User: The target is a WGR domain-containing protein from a Candidatus Woesearchaeota archaeon.

Target sequence: MPLPSASPPHNLLPFVIFTYSIENLSKTDKVRFYYAIKGRDGKSGIVKEWNIQQLGRAVLLVPESHEHDVRAFLEHWKSAFESRRVWTVGQ

Starting minibinder sequence: QKYINLPFPEGDFVAFKRFKKVNGKWKLVASASVKKSNKEKIKDALKLFFPQLSDKEAEEIVEWMVQ

Modelled complex:
């Protein structure tokens, strides 16, 4: 669906939701993928680096500024994924 | 307790998703869709999700969302 053409109000902050699947990765690659996402402590990796909130299993809320970084990451791992743009009101 | 509230346009509707952090994990706790023709209901939902919004700010968001 096309997005509205006008710029959003200043108090709307844009994000992208990514939903991905790693079912096709080997067991070893699934472990490496998981560590790349959250690190061994669950609080590092790209989630911390790119200020991502994990909204569910394999569901990431990504600031618009890091959309391309996450897309490239998922493409590198050959993960199947879908994305959609969402907004929230700051503060 | 912390919430993430995500309104967004989707076809003929404006969708609303609300997440609550429970035991360190986000859980979806509300989901609704309102037809774009019903601007007043969309505005009411926005003010419910974002109580800090003035009436004017909510109206501006509605007008953008329903384009």
């Amino acid at each position: 669906m096309p997005l509205p053409s006008a710029s959003p109000p200043h108090n709307l902050l844009p994000f992208v939701i990514f939903t991905y699947s790693i079912e096709n990765l080997s067991k070893t690659d699934k472990v490496r993928f998981y560590y790349a996402i959250k690190g061994r402590d669950g609080k590092s990796g790209i989630v911390k680096e790119w200020n991502i909130q994990q909204l569910g299993r394999a569901v990431l809320l990504v600031p618009e500024s890091h959309e391309h970084d996450v897309r490239a990451f998922l493409e590198h791992w050959k993960s199947a994924f879908e994305s959609r743009r969402v907004w929230t009101v700051g503060q | 307790q912390k919430y993430i509230n995500l309104p967004f346009p989707e076809g003929d509707f404006v969708a609303f998703k609300r997440f609550k952090k429970v035991n360190g994990k986000w859980k979806l706790v509300a989901s609704a869709s309102v037809k774009k023709s019903n601007k007043e209901k969309i505005k009411d939902a926005l003010k419910l999700f974002f109580p800090q919004l003035s009436d004017k700010e909510a109206e501006e968001i509605v007008e953008w969302m329903v384009q």

Advisor: All structures and binding effects discussed here are predicted by computation, not measured in a laboratory.

User: With the starting binder as the baseline, what do the mutations I4Q and G11L do?

Advisor: This design is predicted to bind far worse. In the baseline, I4 on the binder's first strand rests against target Q53 and L61, while G11, in a loop, only grazes target M1. The mutant cannot be placed reliably on the target, so its contacts are unknown. A polar glutamine may be a poor partner for L61, but replacing a flexible glycine could also strain the loop.

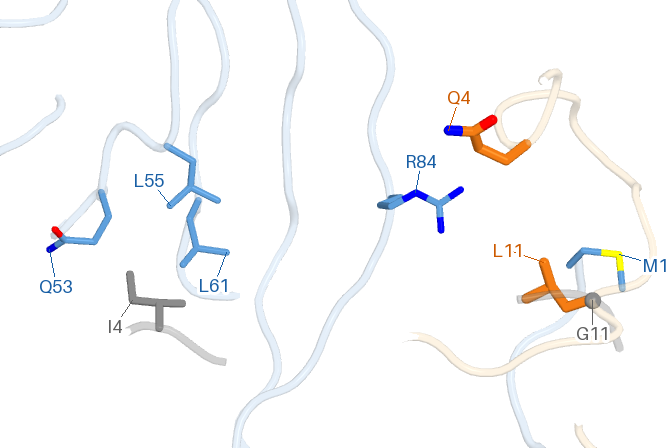
I4Q and G11L laid onto the baseline pose near target M1, Q53, L55, L61 and R84, with old side chains gray, new ones orange and target residues blue. Each close-up shows one of several predicted models, with close polar atoms joined by dashes; a bond that most other predictions lack is treated as absent in the text.

User: What about F50Q, in a binder loop?

Advisor: It ranks far worse. F50 lies against target T88 and V89, whereas glutamine keeps only V89, and the backbone hydrogen bond from binder N5 to target T88 also disappears. The large ring probably covers this stretch of target strand in a way that a polar, flexible side chain cannot.

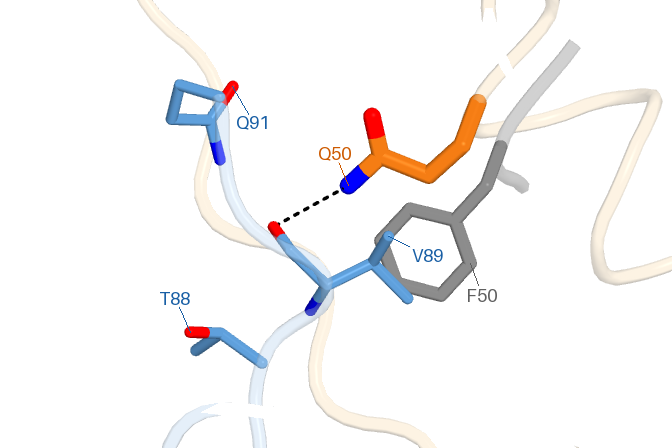
F50Q beside target T88, V89 and Q91.

User: How does L6M with E60Q fare?

Advisor: The pair is expected to give a much weaker binder. On the first strand, methionine keeps leucine's contacts with target L61 and V86 and adds target I17, but binder F50 loses target T88. Position 60, in the binder's second helix, skims target P9 either way. The longer methionine may disturb the fit, though this design does not separate the two mutations.

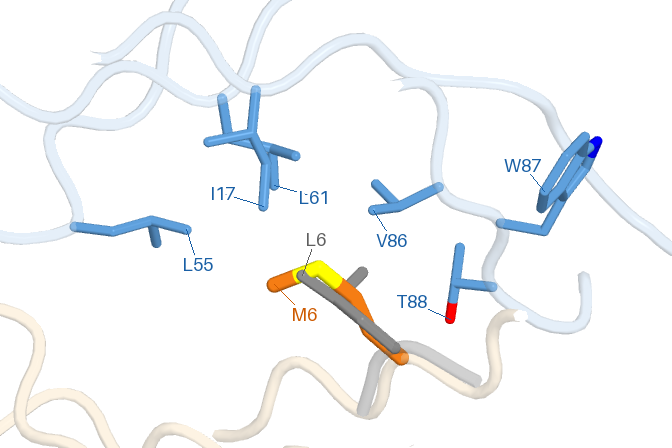
L6M among target I17, L61, V86 and T88.

User: And F8Y with P9E, both on the first strand?

Advisor: They are predicted to impair binding severely. Binder F8 touches target R84, V86 and W87, and tyrosine loses W87. Binder P9 meets target P4 and W87, while glutamate finds no lasting partner. Binder P7 does gain W87, but L6 loses target V86, F50 loses target T88, and W64 loses its hydrogen bond to the target's S7 backbone. Added polarity may suit this largely nonpolar patch poorly.

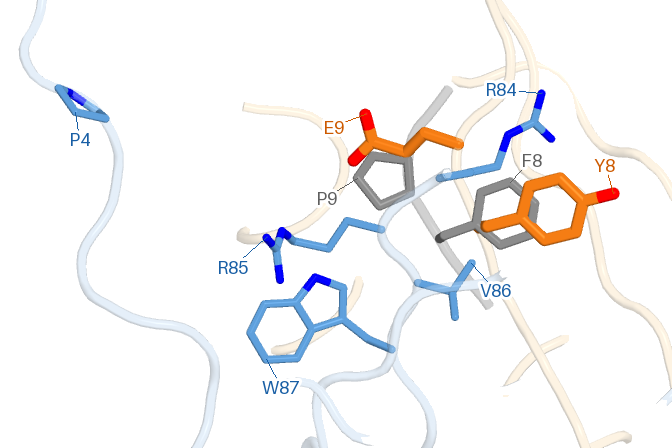
F8Y and P9E near target P4, R84, V86 and W87.

User: What happens with W64F, in the second helix?

Advisor: This design is predicted to bind better and becomes the baseline. Tryptophan spreads across target P4, A6, S7, P8, P9, L12 and W87, hydrogen bonding to the backbone of A6 and S7. Phenylalanine gives up those bonds and keeps P8, P9, L12 and W87. Meanwhile, binder P7 gains a backbone-to-backbone hydrogen bond with target W87, and binder M65 settles against the same residue. The smaller ring plausibly lets both strand and helix seat more closely around W87.

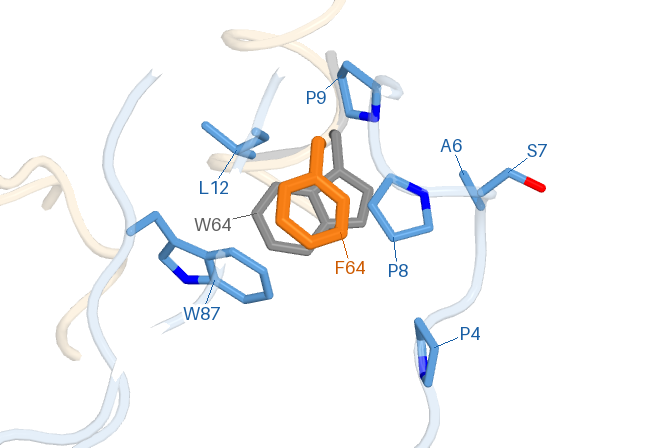
W64F with target P4, A6, S7, P8, P9, L12 and W87.

User: With W64F carried forward, what do F8V and E60D do?

Advisor: The design ranks worse than the new baseline. Valine reaches only target V86, where F8 also meets R84 and W87, and the contacts from binder P7 and M65 to W87 vanish. Aspartate at 60 stays at the fringe of target P9, as glutamate does. Losing the ring seems the likelier cause, although the two mutations come together.

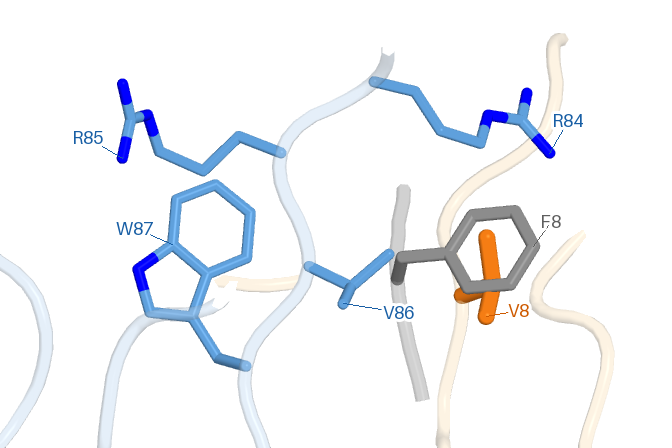
F8V facing target R84, R85, V86 and W87.

User: How about E10G together with Q67N?

Advisor: Binding is predicted to be far worse. Glycine removes the salt bridge between E10, on the first strand, and target R84. At the binder's C-terminus, Q67 hydrogen bonds to target S5, but the shorter asparagine holds no stable contact. Binder L6 also loses target V86. Either missing polar interaction could matter, and glycine may loosen the strand as well.

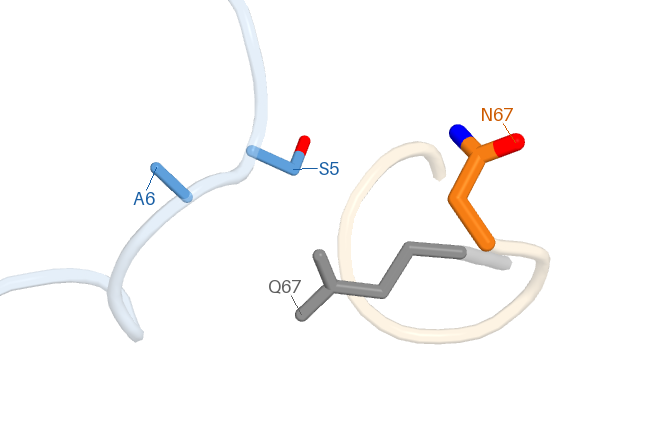
Q67N near target S5 and A6.

User: What does L6F do alone?

Advisor: It is expected to make a much weaker binder. The ring retains leucine's contacts with target L61 and V86 and adds T88, yet the backbone hydrogen bond between binder P7 and target W87 is lost. Extra bulk may push the strands apart. As with methionine here, touching more of the target need not mean fitting it better.

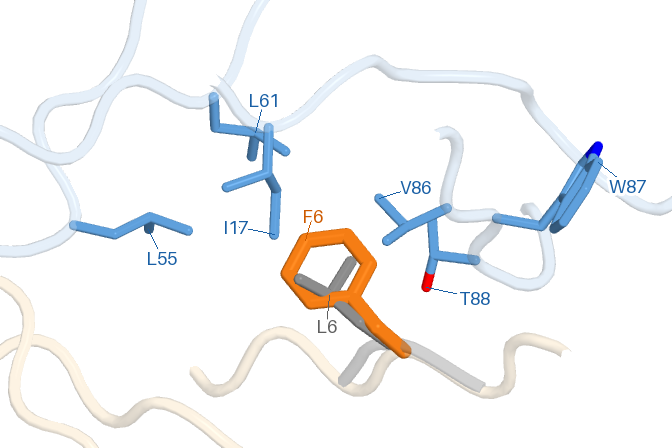
L6F among target L61, V86, W87 and T88.

User: And L6Q combined with F8M?

Advisor: That combination ranks far worse. In the baseline, L6 and F8 together cover target L61, R84, V86 and W87. No dependable bound arrangement emerges for the mutant, so there are no new contacts to compare. A polar group at 6 and the loss of the rigid ring at 8 could each undermine the strand's hydrophobic face.

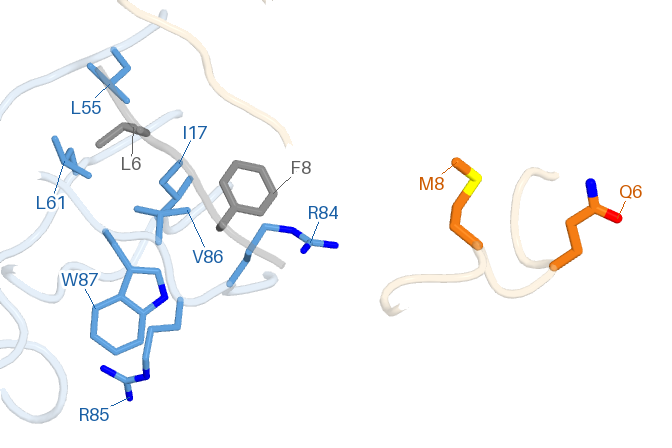
L6Q and F8M laid onto the baseline pose near target L61, R84, V86 and W87.

User: What is the prediction for I4F?

Advisor: It is predicted to impair binding greatly. Isoleucine touches target Q53 and L61, while phenylalanine leaves Q53 and meets target F15, L61 and T88. The backbone bond from binder P7 to target W87 disappears, just as with L6F, suggesting that a ring at either position shifts the first strand.

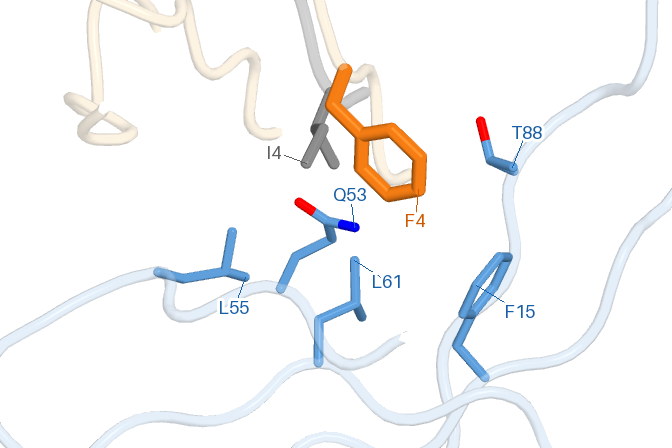
I4F with target F15, Q53, L61 and T88.

User: What about K2N and K17L?

Advisor: This design is expected to be a stronger binder, and both mutations join W64F in the baseline. Position 2, in a loop, has no persistent target contact before or after. On the binder's second strand, K17 has none either, and leucine just brushes target I17. The contacts explain little here. Leucine may suit the edge of a hydrophobic patch better than a charged lysine, but neither mutation can be credited alone.

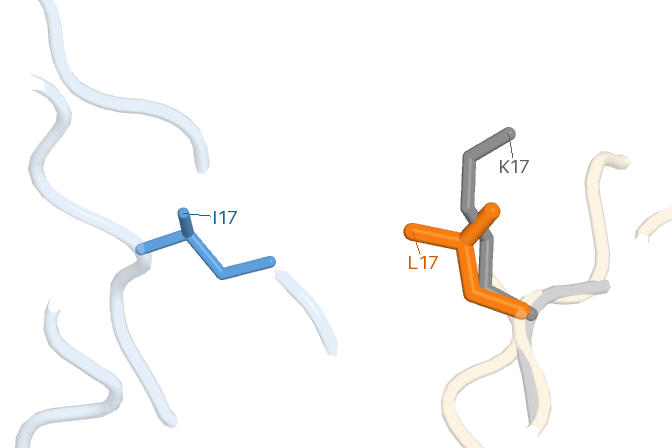
Binder K17L beside target I17.

User: From that baseline, how does F19V fare?

Advisor: It is predicted to bind far worse. Both side chains at this second-strand position touch target L55, so no lost partner accounts for the drop. The smaller valine may bury less of L55 or give less support to the binder's own sheet.

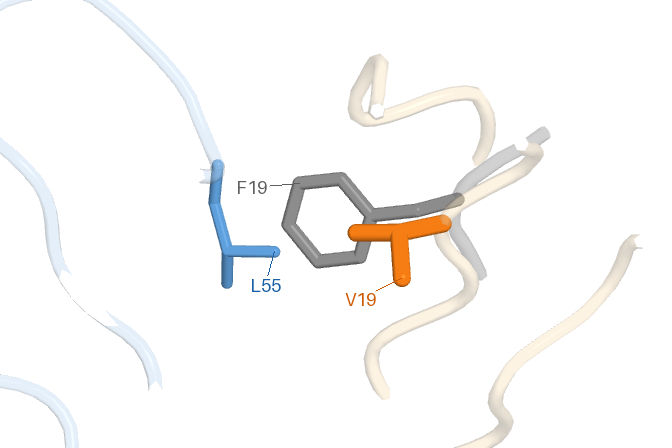
F19V next to target L55.

User: What do L53W and I61L do together?

Advisor: They rank far worse. In a binder loop, L53 contacts target V89, whereas tryptophan meets target P8 instead. In the second helix, I61 touches target P9 and L12, and leucine keeps only L12. The first strand changes too: L6 loses target V86, and both P7's backbone bond and F8's contact with target W87 go. The bulky tryptophan may tilt the binder, though I61L could contribute.

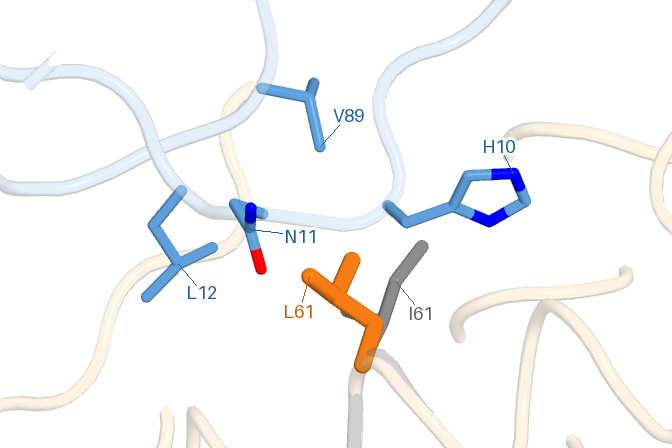
I61L, with the baseline binder laid onto the new pose, near target H10, N11, L12 and V89.

User: And L17I with E60Q?

Advisor: Predicted binding is about the same, so the baseline stands. Binder position 17 still grazes target I17, and position 60 still grazes target P9. Binder Q67 picks up target A6 while F64 loses target P9. Both mutations are conservative and peripheral, and the tolerance of E60Q here suggests that L6M is the costlier half of the earlier pair.

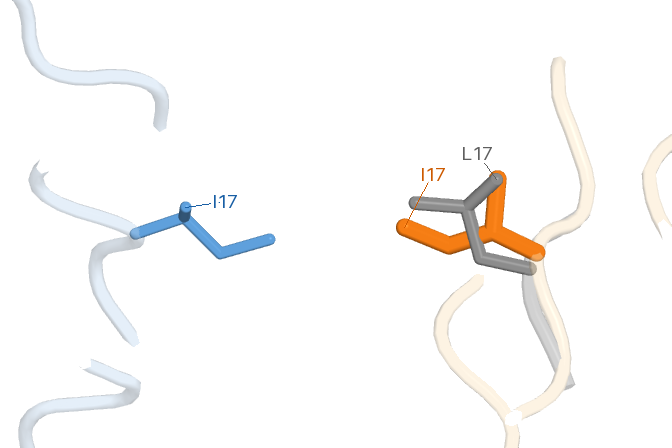
Binder L17I beside target I17.

User: What happens with W26D, on the third strand?

Advisor: A much weaker binder is expected. W26 hydrogen bonds to target Q53 and leans on target L55. Aspartate still touches L55 but loses the bond. A short, charged side chain probably makes a poor cover for leucine, whereas tryptophan supplies a broad nonpolar face and a hydrogen bond donor at once.

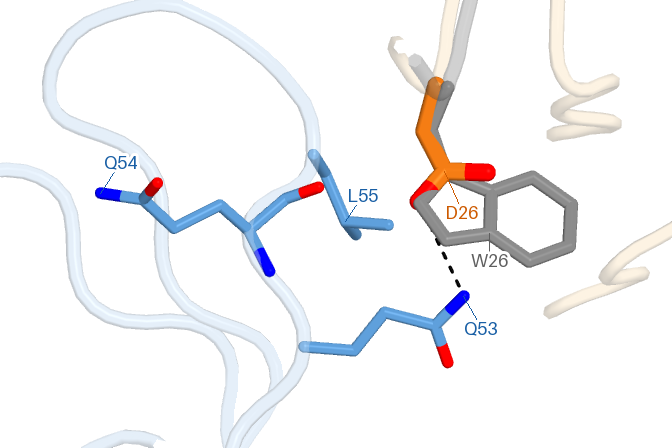
W26D with target Q53, Q54 and L55.

User: How do F50Y and E57S compare with the baseline?

Advisor: They rank roughly level with it and are not carried forward. Tyrosine keeps F50's contact with target V89 and hydrogen bonds to its backbone, but leaves T88. Binder I61 gains V89 as L53 loses it, and N5's backbone bond to target T88 goes. Position 57, in the second helix, hardly reaches target N11 either way. Gains and losses may cancel. Since F50Q also loses both T88 contacts, the contrast points to the aromatic ring as what matters at 50.

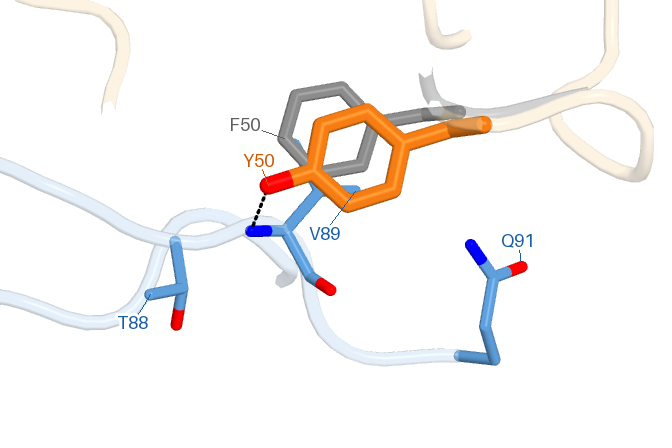
F50Y beside target T88, V89 and Q91.

User: What does E60I do?

Advisor: It leaves predicted binding essentially unchanged, and the baseline keeps E60. Isoleucine makes real contact with target P9, which glutamate only skims. That added nonpolar contact apparently counts for little at the rim of the interface.

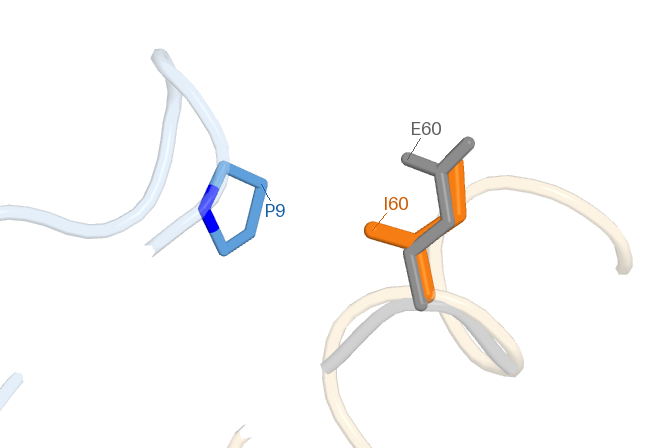
E60I next to target P9.

User: And N5L with Q67T?

Advisor: This design is predicted to bind far worse. Binder N5 makes a backbone hydrogen bond to target T88, whereas leucine turns toward target L61. Binder I4 takes over the T88 bond and leaves L61, Y3 moves onto target Q53 and L61, and L6 loses both L61 and V86. This looks like the first strand slipping by one residue, perhaps because the new leucine competes for the hydrophobic patch. Threonine at 67 also loses glutamine's hydrogen bond to target S5, so the cost may be shared.

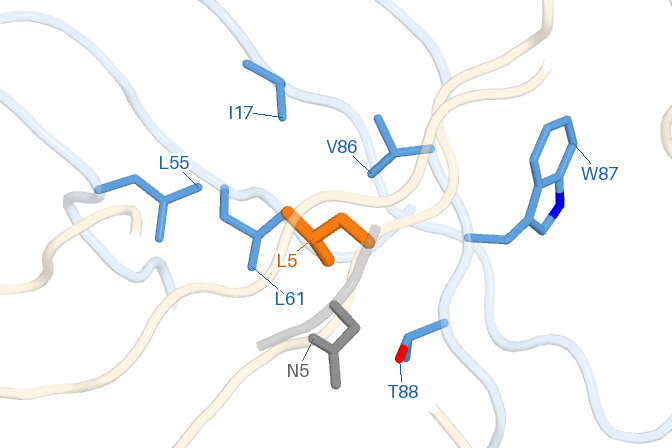
N5L near target L61, V86, W87 and T88.

User: Which design is best overall?

Advisor: The one carrying K2N, K17L and W64F, which is predicted to bind far better than the starting binder and has a confidently modelled interface.

Final sequence: QNYINLPFPEGDFVAFLRFKKVNGKWKLVASASVKKSNKEKIKDALKLFFPQLSDKEAEEIVEFMVQ

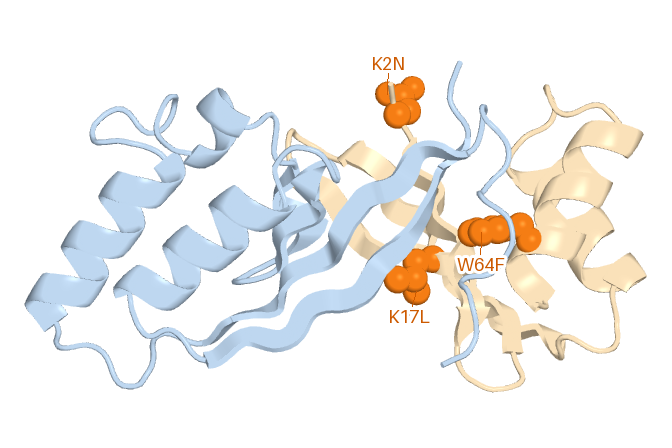
The whole final complex, with the target pale blue, the binder pale orange and side chains that differ from the start as orange spheres.

User: What does this target want from a binder?

Advisor: The predictions favor a binder strand lying along target residues R84 to T88, with backbone hydrogen bonds from N5 to target T88 and from P7 to target W87. On that strand, they prefer medium, branched hydrophobic side chains at I4 and L6 against target L61, and phenylalanine at 8 across target R84, V86 and W87. Binder P9 on W87, E10's salt bridge to R84 and Q67's bond to target S5 look worth keeping, though that evidence comes from paired mutations.

Around the strand, the predictions favor aromatics: F19 and W26 over target L55, phenylalanine or tyrosine at 50 against target V89, and phenylalanine rather than tryptophan at 64, between the target's proline-rich loop and W87. Binder L53 and I61 complete this nonpolar surface. Leucine or isoleucine suits binder position 17, alongside N2, while position 60 is tolerant.

The changes to avoid, by these predictions, are rings at 4 or 6, small or polar replacements for the hydrophobic contact residues, and probably a hydrophobic residue at 5 that could shift the strand. An extra contact is unlikely to help if it unseats that strand.